# Designing a minibinder against a FlgD/Vpr Ig-like domain

The target is a FlgD/Vpr Ig-like domain-containing protein from Ignavibacteriota.

Target sequence: MKQTRTLLMLLSLSLLSSCGVFDPDDIDISGITRTSEDGTVIENDPDDWRMQGVVGAGQTFASVKPAYPNPVSSEKAVTFCFSLQVSADVQYNVVNKDGEKVSQILSDRLDSGSYLFAWDFKDSDRNKVSPGLYRVTATFVDAPKGENHLSTYGDIEIE

Starting binder: MKIESKVKGEYEYFKYRLIYIVIHFPKDGSIPLIRLVVKSKDPEIQELGMEIFEYLHKKYILQ

Backbone model:
């Protein structure tokens, strides 16, 4: 009974998918976490900014805030805030909806503390990107041991 | 009120009342990275650190 209904729902979704997008590398951006210019969350997207990875119980060494403001004017910049309890290798990368790398906006070994930086919407060649939806990925690896890996992503809308 | 600052290479360091700030100015002219460390659990000092952090955000990131 449940298997038959589940199979029928999967077949229906498959048929709809075959009429639409065929590129398996596309990023499925379902929404954004809406934030004000001061970082206040207006509307949370449950898929955004979830810290995932391998850590000891109750020992999350890195945390991130949702990007802000979101949406953001293409004439401004989007701000990122994170904090570290230990030294870590930190990377922030931007990809487009096709999964193509647009820019690496941060890659460094950083000490503990609170951090602010931003993306000015320029790609790796310093050219402005088109307005639209982008995914930002963040990764954290504790240093120097490298035993704990945390990652997250969040989606931004450039207007 | 005086805020001590020092420049070394691509970095500028600020110290004020157990608040330590480092700003990295990348050579390629990309937006700076601001680091804040507050070495006090005093709520007043922590709030001051946040105010300085927001000021530097407006000055160096939002332009």
């Amino acid at each position: 009974m449940k298997q038959t209904r589940t199979l029928l729902m999967l077949l229906s979704l498959s048929l709809l998918s075959s009429c639409g997008v065929f590129d398996p590398d596309d990023i499925d951006i379902s929404g954004i976490t809406r934030t004000s210019e001061d970082g206040t969350v207006i509307e949370n997207d449950p898929d955004d900014w979830r810290m995932q990875g391998v850590v000891g119980a109750g020992q999350t060494f890195a945390s991130v805030k949702p990007a802000y403001p979101n949406p953001v004017s293409s004439e401004k910049a989007v701000t990122f805030c994170f904090s570290l309890q230990v030294s870590a290798d930190v990377q922030y990368n931007v990809v487009n909806k096709d999964g193509e790398k647009v820019s690496q906006i941060l890659s460094d070994r950083l000490d503990s503390g609170s951090y602010l930086f931003a993306w000015d919407f320029k790609d790796s060649d310093r050219n402005k990107v088109s307005p639209g939806l982008y995914r930002v990925t963040a990764t954290f690896v504790d240093a120097p041991k490298g035993e704990n890996h945390l990652s997250t992503y969040g989606d931004i809308e450039i207007e | 009120m005086k805020i001590e600052s020092k420049v070394k290479g691509e970095y500028e360091y600020f110290k004020y009342r157990l608040i330590y700030i480092v700003i990295h100015f990348p050579k390629d002219g990309s937006i700076p990275l601001i680091r804040l460390v507050v070495k006090s659990k005093d709520p007043e000092i922590q709030e001051l650190g946040m105010e300085i952090f927001e000021y530097l955000h407006k000055k160096y990131i939002l332009q």

Every structure here is predicted, and every binding outcome is computed from those structures rather than measured.

## Design 1: Ile34→Arg + Arg35→Lys

On binder strand 4, Ile34 pairs backbones with target Leu116, while Arg35 lies against target Tyr115 and hydrogen-bonds to it and to the target's Ser112 backbone. What do arginine and lysine do in their places?

Result: Predicted binding is greatly reduced. Arg34 keeps the backbone pairing, but Lys35 loses both hydrogen bonds and the binder shifts. Positive charge alone may not replace arginine's branched array of donors, though either change could be responsible.

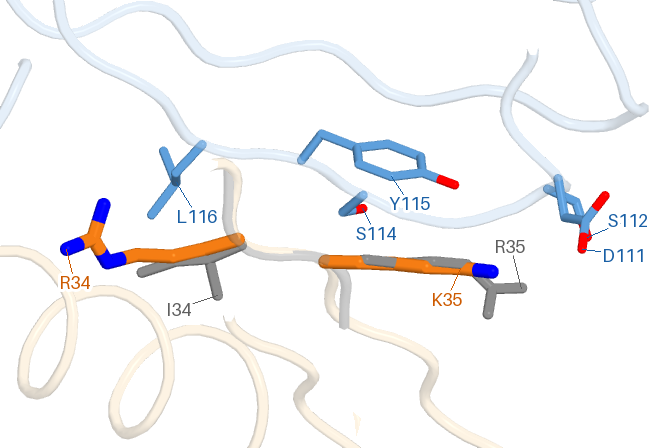
Ile34→Arg + Arg35→Lys near target Ser112, Tyr115 and Leu116, with old side chains gray, new ones orange and target residues blue. Each close-up shows one of several predicted models, with close polar atoms joined by dashes; the description keeps to bonds found in a majority of the models.

## Design 2: Leu36→Ser + His57→Tyr

Binder Leu36 pairs backbones with target Ser114. His57, on helix 1, hydrogen-bonds to target Thr79 and touches target Leu116. How do a smaller strand residue and a larger ring fare?

Result: The pair is computed to be strongly unfavorable. The binder cannot be placed reliably, so no contacts explain the loss.

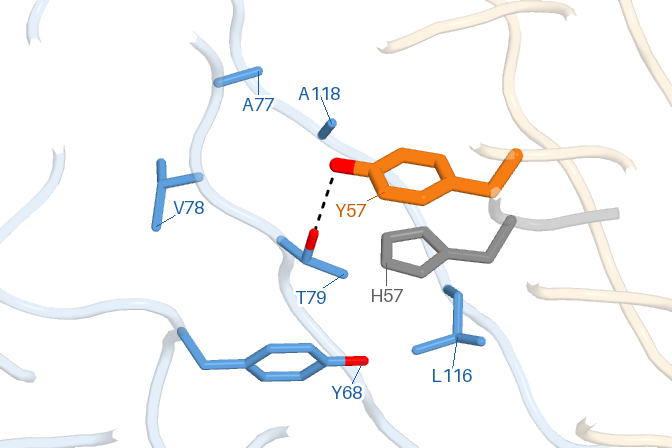
His57→Tyr with target Thr79, Leu116 and Ala118.

## Design 3: Arg35→Ala + Leu36→Tyr + Phe53→Leu

Binder Arg35 and Leu36 hold the target's Ser112 to Tyr115 stretch, and helix residue Phe53 covers target Ser114, Tyr115 and Leu116. What if all three change?

Result: Predicted binding is reduced. The binder moves, Ala35 lacks arginine's hydrogen bonds, and Leu53 reaches only target Leu116. Tyr36 preserves its backbone bond, so the other changes are likelier causes.

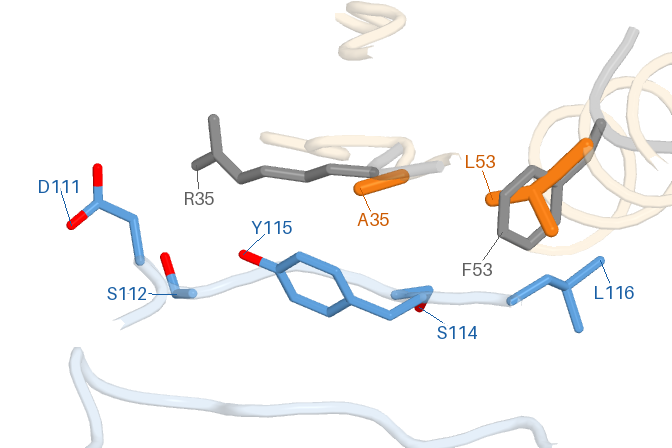
Arg35→Ala + Phe53→Leu near target Ser112, Tyr115 and Leu116.

## Design 4: Arg35→Glu + Ile61→Val

Binder Arg35 bonds to target Ser112 and Tyr115, and Ile61, late in the helix, rests on target Leu116 and Phe117. What follows from reversing the charge and trimming the isoleucine?

Result: These changes are computed to be highly unfavorable, leaving no dependable binding arrangement. Glutamate cannot donate arginine's hydrogen bonds, which may contribute.

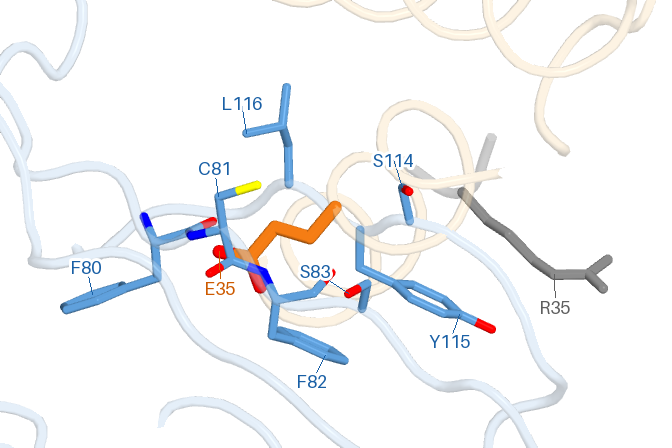
Arg35→Glu, overlaid on the incumbent's pose, with target Phe82, Ser114 and Tyr115.

## Design 5: Phe53→Met

The ring of binder Phe53 lies across target Ser114, Tyr115 and Leu116. How does a flexible, unbranched hydrophobic side chain compare?

Result: Predicted binding is improved, and this becomes the incumbent. Met53 retains target Ser114 and Leu116, while binder Leu33 gains target Phe82 and Leu106, and binder His24 gains target Leu110. Methionine may let the neighboring strands settle more closely.

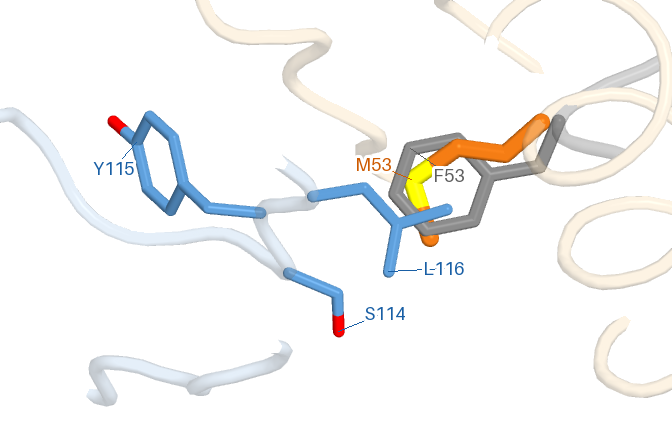
Phe53→Met beside target Ser114, Tyr115 and Leu116.

## Design 6: Ser30→Ala

Ser30, in a binder loop, only grazes target Ile105 and Leu106. What happens without its hydroxyl?

Result: Predicted binding is sharply reduced, and the binder's placement becomes uncertain. Such faint contacts do not explain this; perhaps serine supports the loop's shape.

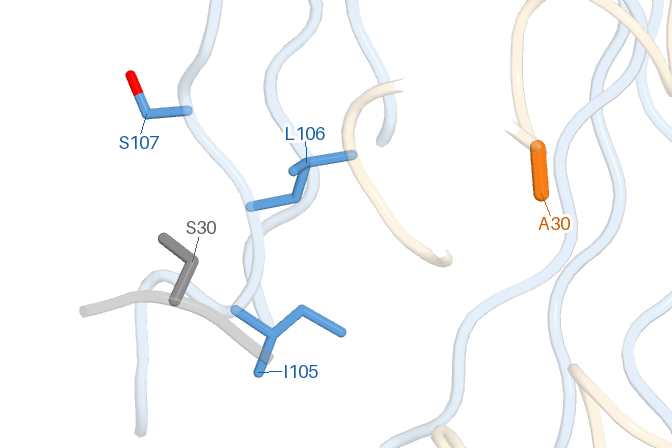
Ser30→Ala, overlaid on the incumbent's pose, with target Ile105, Leu106 and Ser107.

## Design 7: Leu62→Arg

At the end of the binder's helix, Leu62 brushes target Ala77, Thr79 and Ala118. Does a long, charged side chain make a difference?

Result: Predicted binding is essentially unchanged, and the incumbent stays. Arg62 hydrogen-bonds to the backbone of target Glu37, while packing elsewhere is reshuffled. A bond at the rim may offer little over bonding to water.

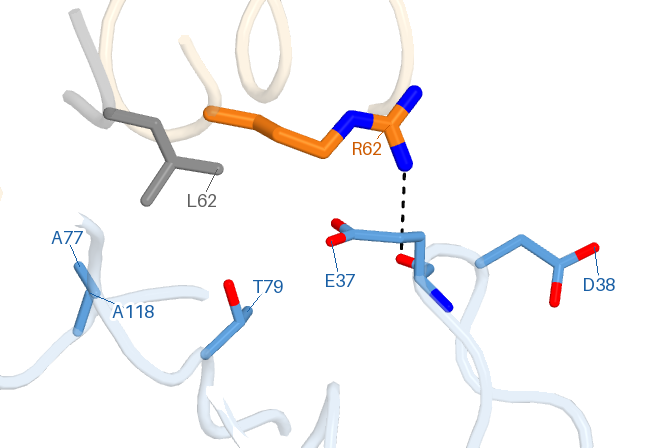
Leu62→Arg with target Glu37, Ala77, Thr79 and Ala118.

## Design 8: His24→Arg + Met50→Trp

His24, on binder strand 3, hydrogen-bonds to target Asp108 and touches target Leu110. Helix residue Met50 scarcely reaches target Lys65, Cys81 and Ser114. What comes of enlarging both?

Result: The pair is computed to be favorable and is carried forward. Arg24 forms a salt bridge with target Asp108, and Trp50 spreads over target Lys65, Cys81 and Leu116. Charge pairing and broader packing could both help, but their shares cannot be separated.

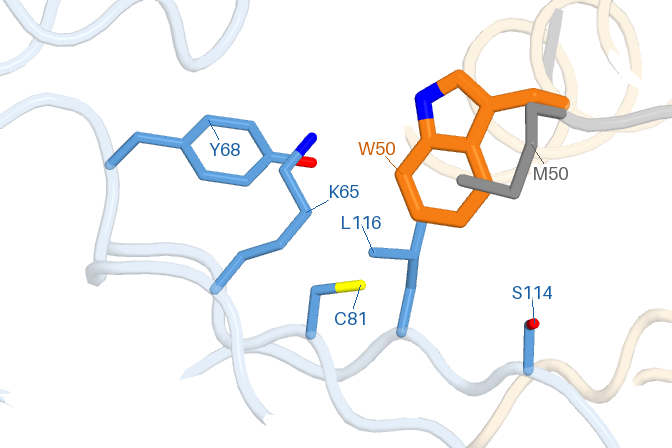
Met50→Trp near target Lys65, Cys81 and Leu116.

## Design 9: Arg35→Met

Binder Arg35 still leans on target Tyr115 and bonds to it and to target Ser112. Can a long, nonpolar side chain do the job?

Result: Predicted binding is greatly reduced. Met35 keeps the packing against target Tyr115 but makes neither hydrogen bond. Because this change stands alone, it suggests that arginine's polar head is what matters.

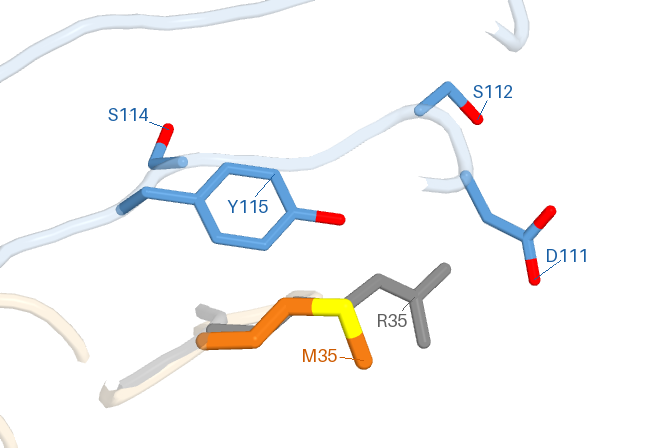
Arg35→Met beside target Ser112 and Tyr115.

## Design 10: Arg24→Tyr + Leu33→Ala + Arg35→Tyr

Binder Arg24 pairs with target Asp108, and binder Arg35 with target Ser112 and Tyr115. Leu33, on strand 4, nestles against target Leu110, Tyr115 and Phe117. What if the arginines become aromatic and the leucine shrinks?

Result: The combination is computed to be strongly unfavorable. No trustworthy complex emerges, plausibly because several anchoring side chains disappear together.

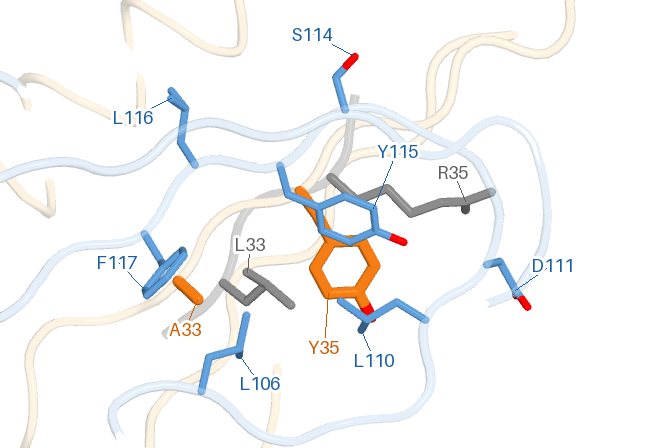
Leu33→Ala + Arg35→Tyr with target Leu110, Tyr115 and Phe117.

## Design 11: Arg35→Ala + Trp50→His + His57→Phe

Binder Arg35 bonds to target Ser112 and Tyr115. On the helix, Trp50 covers target Lys65, Cys81 and Leu116, and His57 meets target Thr79, Leu116 and Phe117. How does replacing all three turn out?

Result: Predicted binding is much reduced. In a shifted pose, Ala35 loses the hydrogen bonds and His50 finds no lasting contact. Phe57 drops histidine's bond to target Thr79 but keeps its packing, so suspicion falls mainly on the other changes.

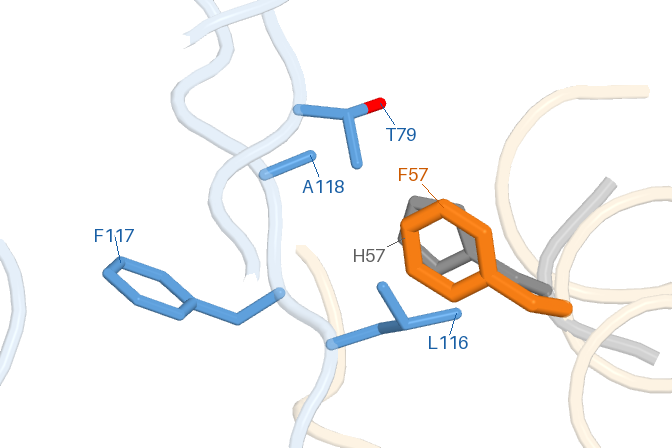
His57→Phe near target Thr79, Leu116 and Phe117.

## Design 12: Leu33→Ile + Arg35→Met + Trp50→Asp

Binder Leu33 and Arg35 both touch target Tyr115, and binder Trp50 covers the patch around target Cys81. What do a leucine isomer, a neutral chain and a short acid bring?

Result: Together they are computed to be very unfavorable. The binder repositions, Ile33 holds only target Phe117, Met35 lacks the hydrogen bonds, and Asp50 has no stable partner. Design 9 suggests that Arg35→Met could suffice for a loss this large.

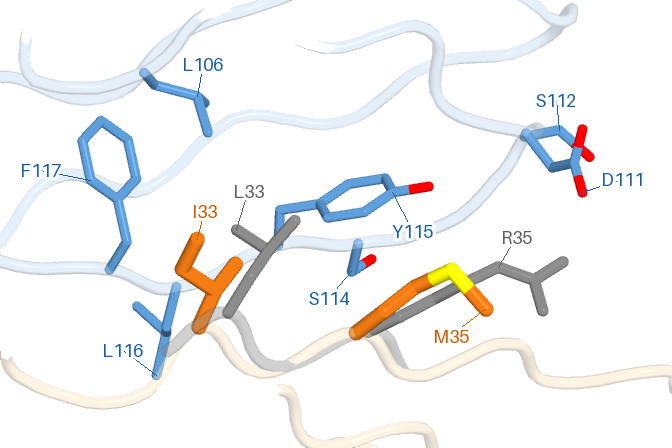
Leu33→Ile + Arg35→Met with target Ser112, Tyr115 and Phe117.

## Design 13: Leu33→Ala

Binder Leu33 sits among target Leu110, Tyr115 and Phe117. What happens when it alone is cut to a methyl group?

Result: Predicted binding is reduced. Ala33 merely skims target Leu116 and Phe117, and binder Ile31, Leu36 and Trp50 also lose some packing. Leucine's reach probably fills this hydrophobic patch.

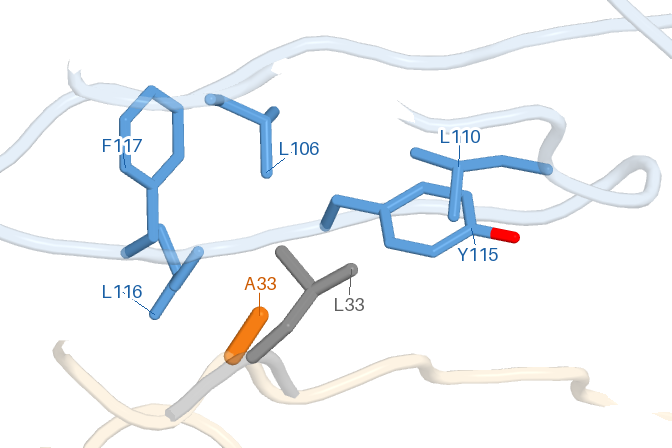
Leu33→Ala beside target Leu110, Tyr115 and Phe117.

## Design 14: Arg35→Asn + Leu36→Val

Binder Arg35 bonds to target Ser112 and Tyr115, while its neighbor Leu36 pairs with and rests against target Ser114. How do a polar amide and a strand-favoring valine compare?

Result: The pair is computed to be highly unfavorable. The binder slides, and although Val36 keeps its backbone bond, Asn35 reproduces neither of arginine's. Asparagine can donate hydrogen bonds but is probably too short here.

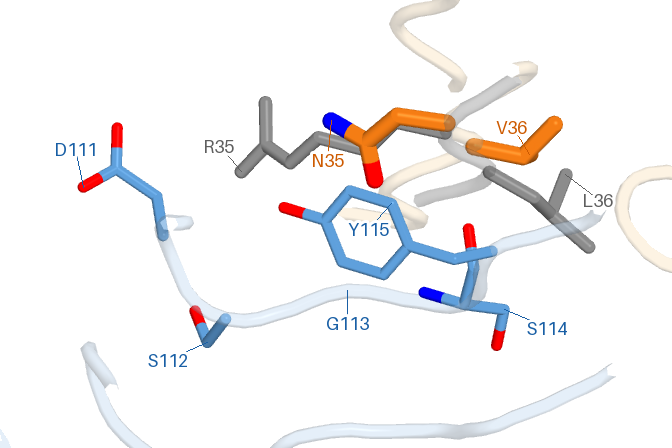
Arg35→Asn + Leu36→Val near target Ser112, Ser114 and Tyr115.

## Design 15: Leu18→Glu + Ile31→Leu + His57→Phe

In the binder's loops, Leu18 has no consistent target contact, and Ile31 touches target Ile105, Phe117 and Ala118. Binder His57 hydrogen-bonds to target Thr79 beside target Leu116 and Phe117. What do these three changes do together?

Result: Predicted binding is improved, making this the incumbent. Leu31 lies against target Ile105 and Trp119, Phe57 keeps histidine's packing without the hydrogen bond, and Glu18 stays off the interface. A better hydrophobic fit is plausible, though no single change can claim the gain.

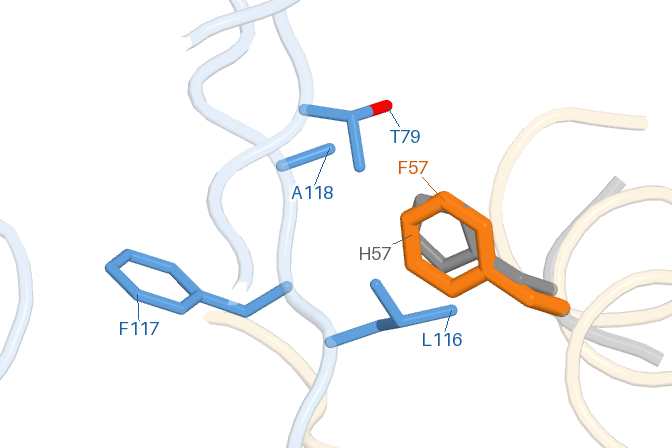
His57→Phe with target Thr79, Leu116 and Phe117.

## Design 16: Glu54→Leu + Phe57→His

On the binder's helix, Glu54 lightly touches target Leu116, and Phe57 covers target Thr79, Leu116 and Phe117. What if the first turns nonpolar and the second returns to histidine?

Result: The exchange is computed to be unfavorable. His57 regains its bond to target Thr79, but Leu54 makes only glancing contact, and binder Leu31 leaves target Ile105 and Trp119. The restored bond apparently cannot offset the other effects.

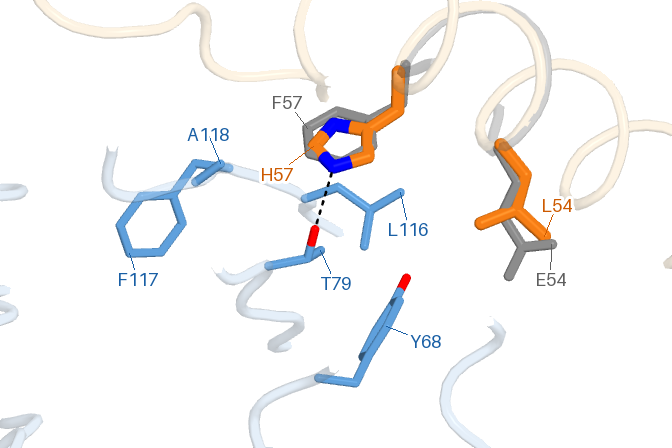
Glu54→Leu + Phe57→His near target Tyr68, Thr79 and Leu116.

## Design 17: Met53→Asn + Leu62→Ala

Binder Met53 presses on target Leu116, while binder Leu62 just reaches target Ala77, Thr79 and Ala118. How does the helix fare with both shortened?

Result: Predicted binding is severely reduced. Asn53 hardly meets target Leu116, and Ala62 loses regular contact. A short, polar group beside that leucine is a likely cost, although it is not tested alone.

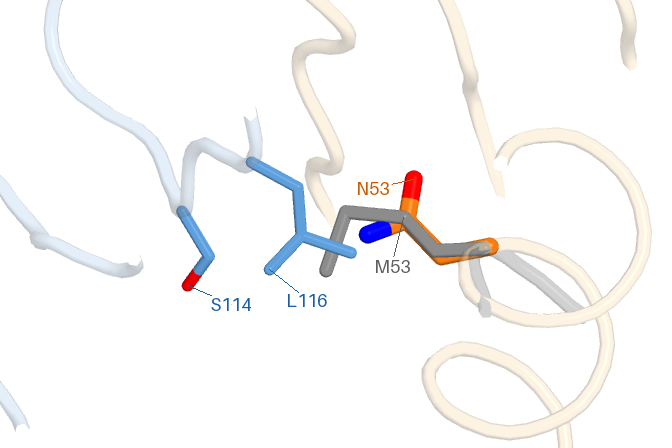
Met53→Asn beside target Ser114 and Leu116.

## Design 18: Phe57→Leu

Binder Phe57 spans target Thr79, Leu116 and Phe117. Does it matter whether this side chain is aromatic?

Result: Predicted binding is about unchanged, and the incumbent keeps Phe57. Leu57 gives up target Phe117 but retains the other partners, and binder Glu54 gains a hydrogen bond to target Tyr68. Nonpolar bulk seems sufficient here.

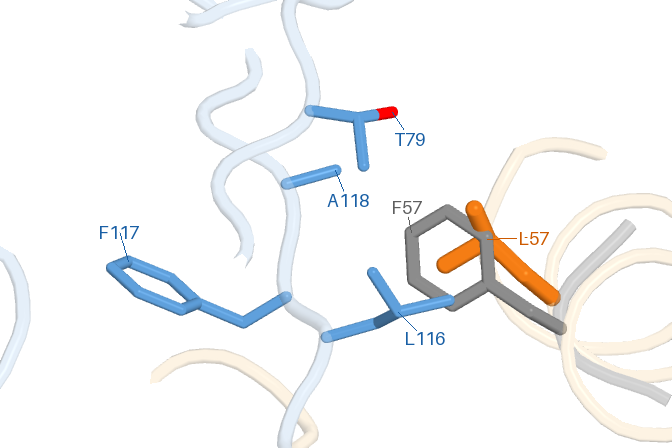
Phe57→Leu with target Thr79, Leu116 and Phe117.

## Design 19: Leu31→Phe + Leu36→His + Phe57→Tyr

Binder Leu31 touches target Ile105 and Trp119, binder Leu36 pairs with target Ser114, and binder Phe57 covers target Thr79, Leu116 and Phe117. What do two new rings and a hydroxyl do?

Result: The set is computed to be strongly unfavorable. Tyr57 adds hydrogen bonds to target Thr79 and the target's Phe117 backbone, and His36 keeps its pairing, but Phe31 moves to target Ala118 and Asp120. That displacement may contribute, though the contacts do not clearly explain so large a loss.

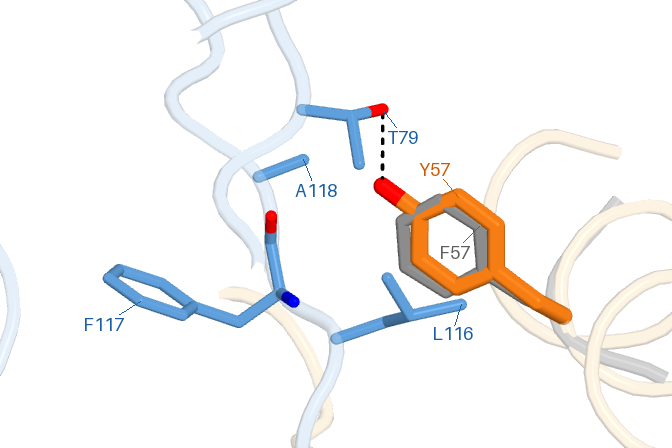
Phe57→Tyr near target Thr79, Leu116 and Phe117.

## What does this target want from a binder?

Design 15 is the best overall, with predicted binding greatly improved over the start and a confidently modelled interface. It carries Leu18→Glu + His24→Arg + Ile31→Leu + Met50→Trp + Phe53→Met + His57→Phe.

Final binder: MKIESKVKGEYEYFKYREIYIVIRFPKDGSLPLIRLVVKSKDPEIQELGWEIMEYLFKKYILQ

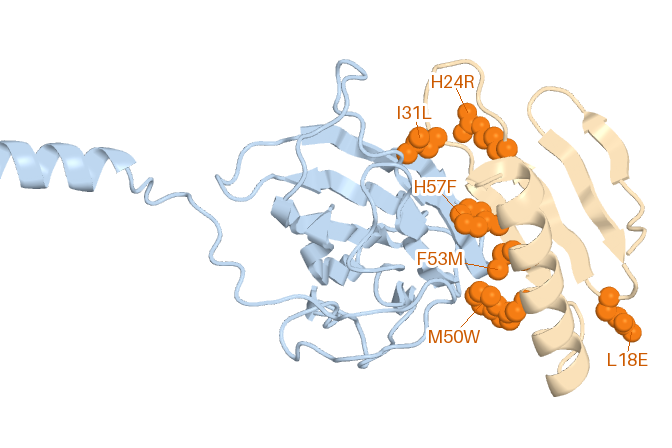
The final complex, with the target pale blue, the binder pale orange and side chains that differ from the start as orange spheres.

The predictions favor a binder strand whose positions 34 and 36 pair backbones with target Leu116 and Ser114. On that strand they favor arginine at 35, bonding to target Ser112 and Tyr115, and leucine at 33, filling the patch formed by target Phe82, Leu110, Tyr115 and Phe117.

Along the helix, they favor nonpolar cover for target Leu116: methionine at 53 and phenylalanine or leucine at 57. With support only from combined changes, they also favor arginine at 24 opposite target Asp108, tryptophan at 50 over target Cys81, and leucine at 31 against target Ile105 and Trp119.

They argue against replacing binder Arg35, shrinking Leu33 or removing the Ser30 hydroxyl, and more tentatively against small polar residues at 50 and 53. Designs that add hydrogen bonds at 57 or 62 bring no predicted gain, so preserving the strand's anchors and the hydrophobic fit around them comes first.